The target is a bacterial response regulator, or possibly one domain of it.

Target sequence: MVVLVINEDFLLRKLVCTFFEMNGYKVVEARSYAEGYMRANAYKPQALVIDNILDSVSCLATCKKIQSLPNMETAEFVIFTNYENELLDTSSIKLKGTLTKPYILSKLREYFPPLNREYPPDTSYYIH

Starting binder sequence: MTKKEFRKYIYNLGNKQIKKKGANEKARKSIEDLAQMMIEEFEEKGTDPKLLIKLFVKAISAA

Backbone model:
């Protein structure tokens, strides 16, 4: 399963991409919406984790363009928001959900279960 | 690993990387923000601290 991560922040993007790789996903990254569109066309990701706003531009136009690409009609979007209750008009895109700091990794695990069974069995169920 | 032990460990890892990179203000802030995210994932959500340490180290070392 291929996931495209679109975020301009180098460390945050690497954290998210490393999470996917460790959990058995193939990941493609992009630093801008334009790069993201080109890579979506090339790699046909089944899901995207996309920054809500880059350079004062909303992700929604880019999400619509990506959905219009051949074989991308069923791709699901996770939008990285600045605020937990941010109002987003997502009626035109296939939204899986949103992410907001600080609980990025636990939300990513909720949206994207590990594909490699080695990574969790989670032994922290029982806290002493 | 206790919450106190985890905080100390994550901050020590971040500080080592900040010194290694020559400590420009933008890089320091980015590493500190990422460290705080790791701490909140552990303390509030109970995410496996070994996973968090591994992710943090890989991310800050890639910079």
């Amino acid at each position: 399963m291929v996931v495209l991560v679109i975020n301009e922040d180098f460390l945050l993007r690497k954290l998210v991409c490393t999470f996917f790789e460790m959990n058995g996903y193939k990941v493609v990254e992009a630093r801008s919406y334009a790069e993201g569109y080109m890579r979506a066309n090339a790699y046909k990701p089944q899901a995207l984790v996309i920054d809500n706003i880059l350079d004062s531009v909303s992700c929604l136009a880019t999400c619509k363009k990506i959905q219009s690409l051949p074989n991308m009609e069923t791709a699901e979007f996770v939008i990285f928001t600045n605020y937990e209750n941010e109002l987003l008009d997502t009626s035109s895109i296939k939204l899986k959900g949103t992410l907001t700091k600080p609980y990025i990794l636990s939300k990513l695990r909720e949206y994207f279960p590990p594909l490699n069974r080695e990574y969790p069995p989670d032994t922290s169920y029982y806290i002493h | 690993m206790t919450k106190k032990e985890f905080r100390k460990y994550i901050y020590n890892l971040g500080n080592k990387q900040i010194k290694k990179k020559g400590a420009n203000e933008k890089a320091r802030k980015s590493i500190e923000d990422l460290a705080q995210m790791m701490i909140e994932e552990f303390e509030e959500k109970g995410t496996d601290p070994k996973l968090l340490i591994k992710l943090f180290v890989k991310a800050i070392s890639a910079a």

All structures and binding changes described here are a computational model's predictions, not experimental observations.

## Variant 1: K54M

Q: What does K54M, in the binder's third helix, do to the starting design?

A: Predicted affinity is essentially unchanged. Lys54 rests against the target's Met22; methionine keeps that contact and adds Pro121, while binder Met37 picks up target Pro102. The additions bring no clear benefit, so the starting design remains the template, the best design so far and the basis for the next substitution.

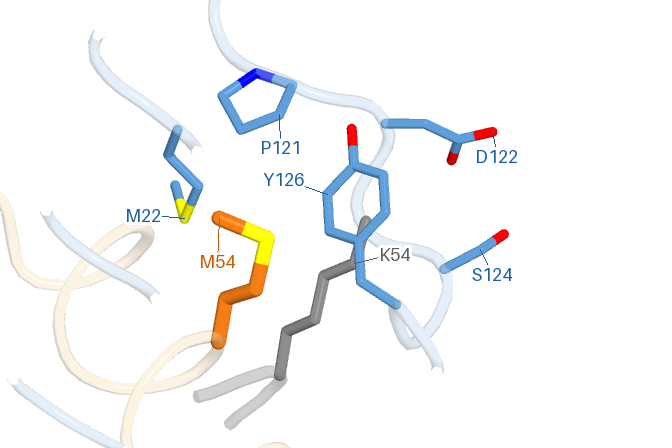
K54M near target Met22, Pro121 and Tyr126, with the old side chain in gray, the new one in orange and target residues in blue. The close-ups each come from a single predicted structure, whose polar contacts are dashed; a bond that most other predictions lack is treated as absent in the text.

## Variant 2: E44D

Q: How does the binder respond to E44D, a shorter acidic side chain in helix 2?

A: Predicted affinity rises. Glu44 only lies against the target's Tyr103, whereas Asp44 also forms a hydrogen bond with it. The shorter side chain probably holds the carboxylate at a better distance from the tyrosine. This variant becomes the template.

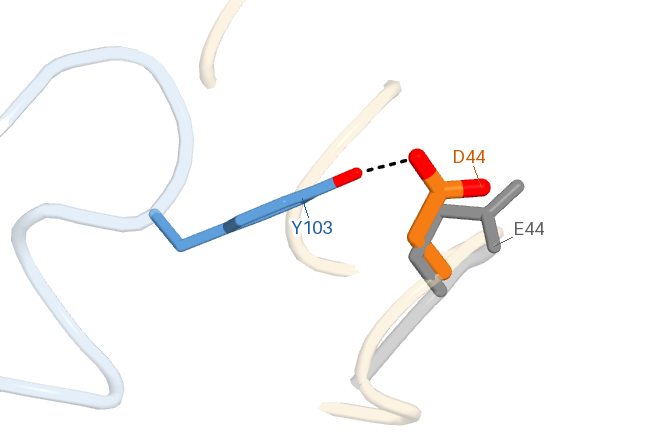
E44D beside target Tyr103.

## Variant 3: K45T

Q: What happens with K45T, at the next position in helix 2?

A: The substitution lowers predicted affinity and is dropped. Lysine and threonine both touch the target's Tyr103 and Ser106, so the contacts do not explain the loss. One possibility is that threonine, which branches close to the backbone, suits the helix less well.

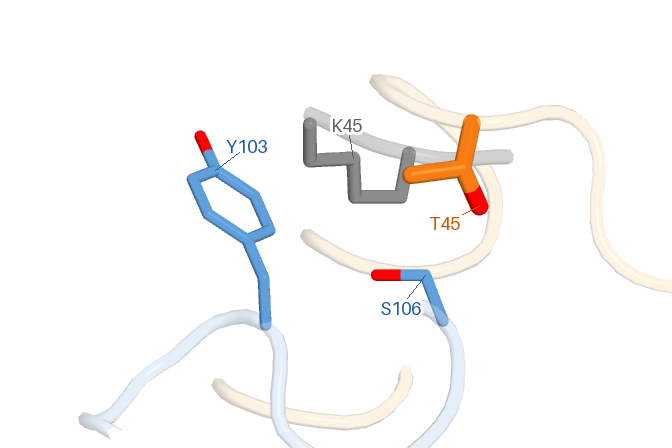
K45T with target Tyr103 and Ser106.

## Variant 4: K54E

Q: Does reversing a charge with K54E matter?

A: Predicted affinity holds about level, and the template keeps Lys54. Glutamate meets the target's Met22 just as lysine does. That contact probably uses the hydrocarbon stem common to both, leaving the charge at the tip unimportant.

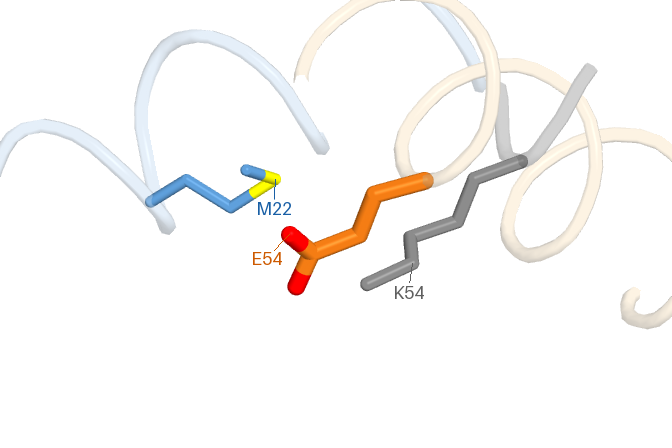
K54E next to target Met22.

## Variant 5: K54W

Q: What comes of K54W, which puts a large aromatic ring at the same site?

A: There is no clear change in predicted affinity, so the template stands. Tryptophan retains the contact with target Met22 and extends to Thr18 and Pro121. With charged, aliphatic and aromatic residues all faring alike, binder position 54 appears to be a tolerant edge of the interface.

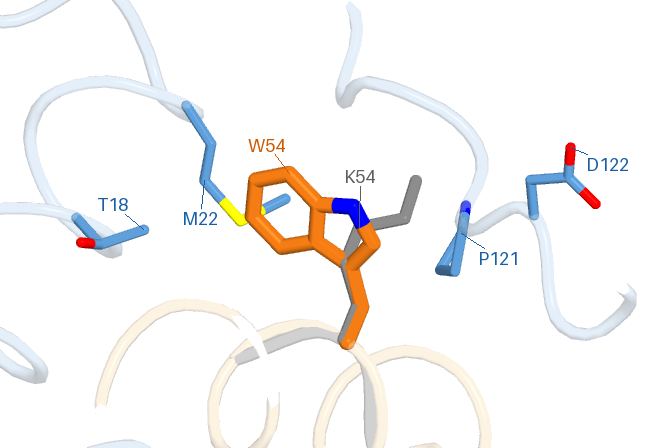
K54W near target Thr18, Met22 and Pro121, with the old binder overlaid on the new pose.

## Variant 6: K58Q

Q: What is the effect of K58Q, one turn further along helix 3?

A: Predicted affinity stays much the same, and Lys58 is retained. Both lysine and glutamine lean on the target's Thr18. A long, neutral polar side chain seems to serve as well here as a positive one.

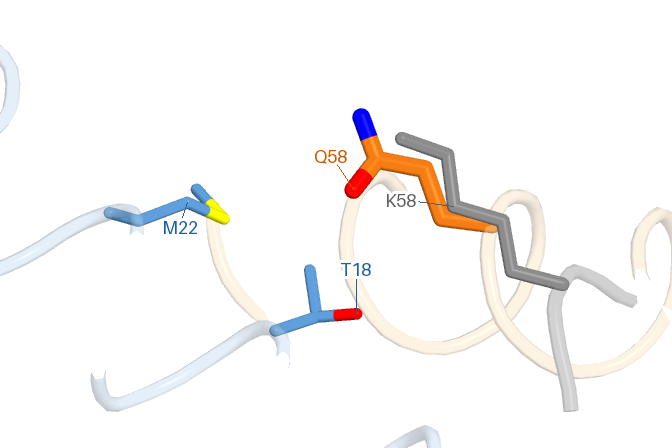
K58Q alongside target Thr18 and Met22.

## Variant 7: A62V

Q: How does A62V, at the end of helix 3, compare with the template?

A: Predicted affinity falls, so Ala62 stays. Valine touches the same target residues as alanine, Phe10 and Lys14, and binder Ala63 gains a contact with target Leu11. No lost contact accounts for the result. Valine's branching next to the backbone may fit poorly at this helix end.

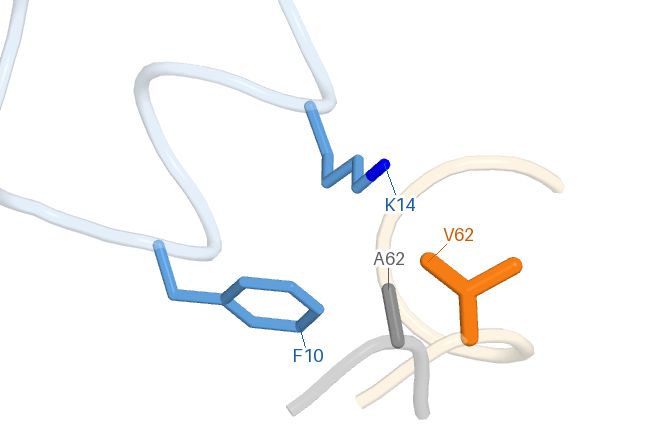
A62V with target Phe10 and Lys14.

## Variant 8: L51F

Q: What follows from L51F, near the start of helix 3?

A: Predicted affinity rises sharply. Leu51 reaches only the target's Met22, but phenylalanine spreads across Phe19, Met22, Asn23 and Tyr119. Elsewhere, binder Leu34 gains target Leu11, and binder Lys54 meets and hydrogen-bonds to target Tyr119. The broad ring probably covers a largely hydrophobic patch that leucine leaves partly open. The template now carries E44D/L51F.

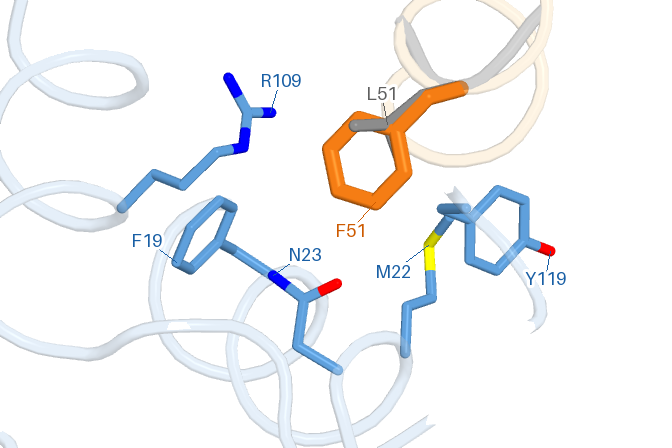
L51F among target Phe19, Met22, Asn23 and Tyr119, with the old binder overlaid on the new pose.

## Variant 9: K50I

Q: What does K50I do at the neighboring position in helix 3?

A: It leaves predicted affinity about where it was and is not adopted. Neither lysine nor isoleucine makes a lasting contact with the target here, although binder Lys54 loses touch with target Met22. A hydrophobic side chain presumably offers little without a surface to settle on.

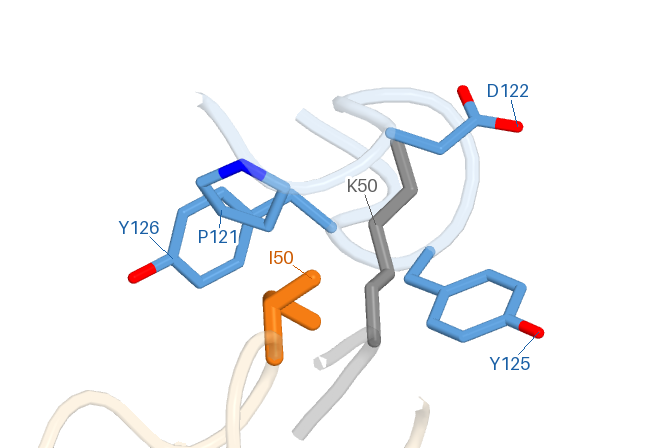
K50I with target Pro121, Asp122, Tyr125 and Tyr126.

## Variant 10: D44K

Q: How does the design fare with D44K, a switch from acid to base in helix 2?

A: Predicted affinity drops, and the template keeps Asp44. Lysine still lies against the target's Tyr103 but lacks the hydrogen bond, and binder Lys54 loses its hydrogen bond and packing with target Tyr119. Of the residues tried at position 44, only aspartate bonds to Tyr103, which suggests that this bond underlies its advantage.

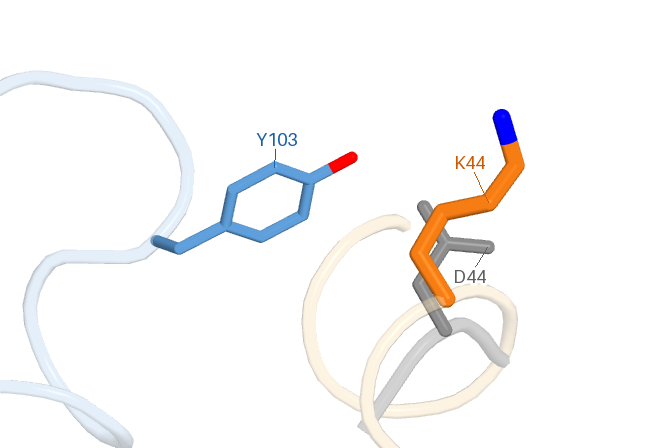
D44K beside target Tyr103.

## Variant 11: A63Q

Q: Does A63Q, at the binder's C-terminus, make a difference?

A: Predicted affinity hardly moves, and the template is unchanged. Ala63 sits against the target's Phe10, which glutamine merely grazes. This terminal contact seems to contribute little.

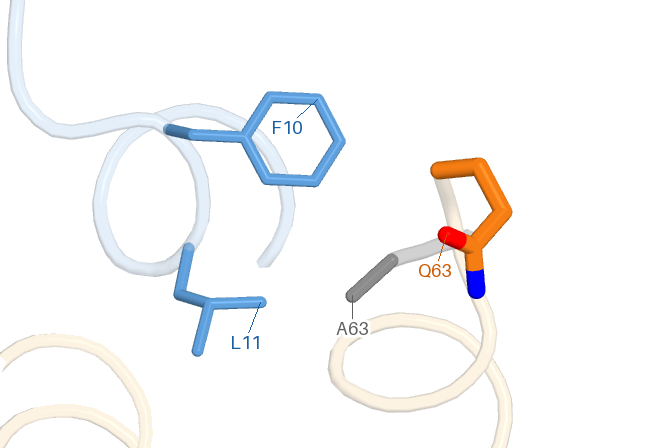
A63Q near target Phe10 and Leu11.

## Variant 12: A62H

Q: What results from A62H, which places a ring at the end of helix 3?

A: Predicted affinity goes up. In the current template, Ala62 touches only the target's Lys14; histidine reaches Phe10 as well, although binder Lys54 no longer packs against target Tyr119. Valine touched both Phe10 and Lys14 in an earlier template and did worse, so the benefit probably comes from the shape or chemistry of histidine's flat, polar ring. The template becomes E44D/L51F/A62H.

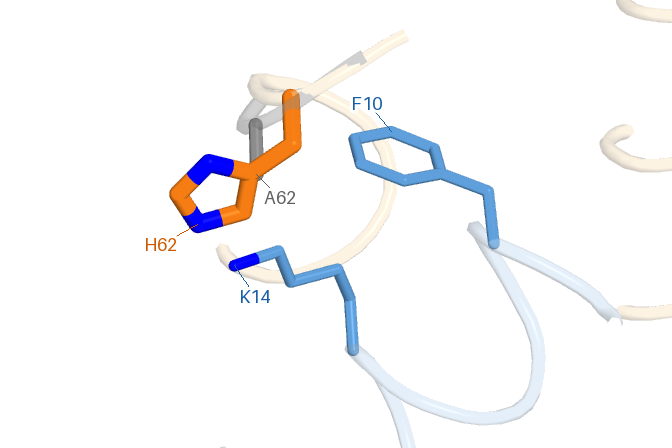
A62H with target Phe10 and Lys14.

## Variant 13: F51L

Q: What happens when F51L restores the original leucine?

A: Predicted affinity falls steeply, so Phe51 stays. Leucine keeps the target's Met22 but gives up Phe19 and Asn23. Binder Glu41 also loses its packing against target Ser106, and binder Leu55 its contact with target Leu15. This mirrors variant 8 and suggests that the ring helps seat the surrounding interface too.

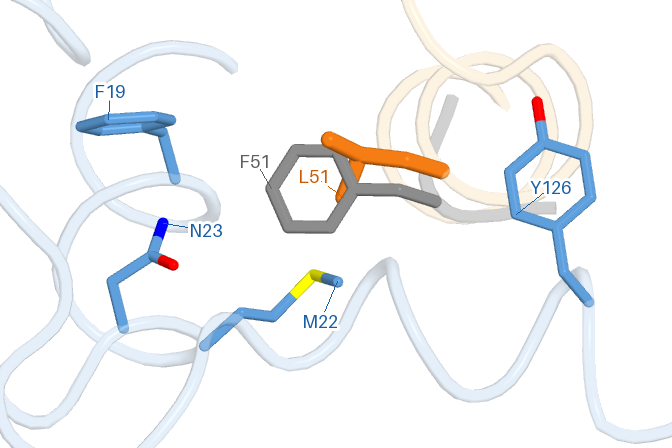
F51L near target Phe19, Met22 and Asn23.

## Variant 14: L55I

Q: How does L55I, an exchange of isomers in the middle of helix 3, turn out?

A: Predicted affinity is comparable, and Leu55 is kept. Both side chains nestle among the target's Leu15, Thr18, Phe19, Met22 and Leu105, although binder Phe51 slips away from target Asn23 in the variant. This mostly nonpolar pocket appears to accept either shape.

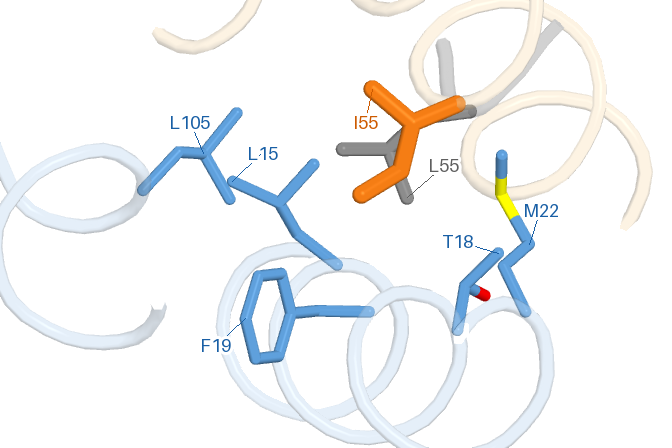
L55I among target Leu15, Thr18, Phe19, Met22 and Leu105.

## Variant 15: L55K

Q: What about L55K, which brings a positive charge to that position?

A: The fall in predicted affinity is large, and the substitution is discarded. Leucine occupies the target pocket around Leu15, Phe19 and Leu105, but with lysine the binder cannot be placed reliably, so its contacts are unknown. The likely cause is the cost of burying a charge among nonpolar side chains.

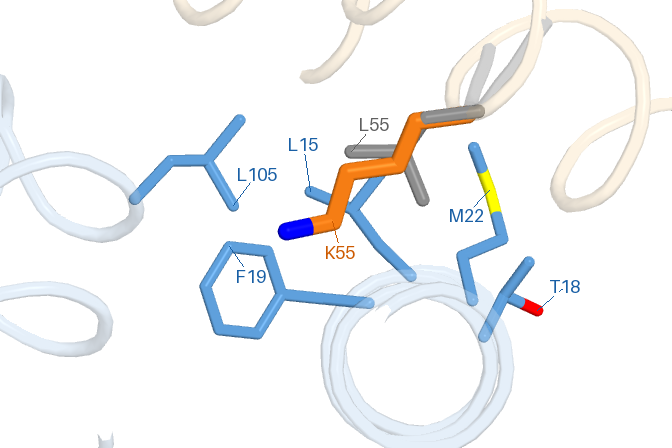
L55K overlaid on the earlier design's pose, with target Leu15, Thr18, Phe19, Met22 and Leu105.

## Variant 16: E41N

Q: What does E41N, a shorter and neutral side chain in helix 2, change?

A: Predicted affinity declines, and Glu41 is retained. Glutamate lies against the target's Tyr103, Leu105 and Ser106, hydrogen-bonding to the backbone of Ile104, Leu105 and Ser106 and to the Ser106 side chain. Asparagine keeps only a packing contact with Leu105. It probably lacks the reach and charge to engage the backbone NH groups exposed at the start of this target helix.

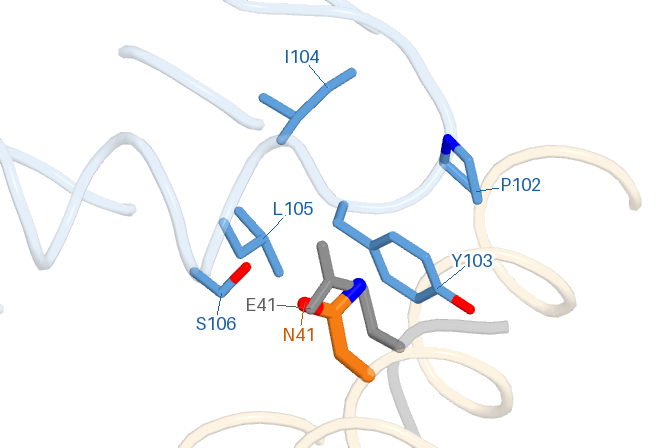
E41N beside the target segment from Pro102 to Ser106.

## The final design and the target's preferences

The best design overall is E44D/L51F/A62H, with a confidently modelled interface and much higher predicted affinity than the starting binder.

Final binder sequence: MTKKEFRKYIYNLGNKQIKKKGANEKARKSIEDLAQMMIEEFEDKGTDPKFLIKLFVKAISHA

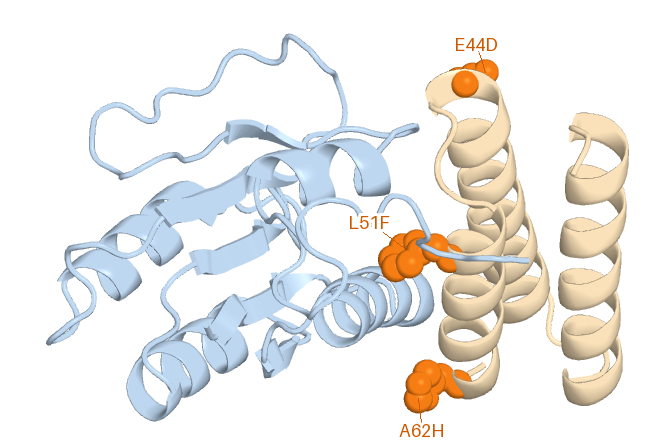
The whole final complex, with the target in pale blue, the binder in pale orange and the side chains that differ from the start as orange spheres.

On helix 3, the predictions favor an aromatic ring at binder position 51, covering target Phe19, Met22 and Asn23, and leucine or isoleucine at 55, in the pocket lined by target Leu15, Phe19 and Leu105. At position 62, they prefer histidine against target Phe10 and Lys14.

On helix 2, they favor well-placed hydrogen bonds: glutamate at 41 for the target backbone from Ile104 to Ser106, and aspartate at 44 for target Tyr103. Binder Leu34, Met37 and Met38 add nonpolar contacts in the model but were not varied.

Binder positions 50, 54, 58 and 63 tolerate the substitutions tried, with no clear predicted gain. The predictions argue most strongly against lysine at 55 or shrinking Phe51 to leucine, and also against asparagine at 41, lysine at 44, threonine at 45 and valine at 62.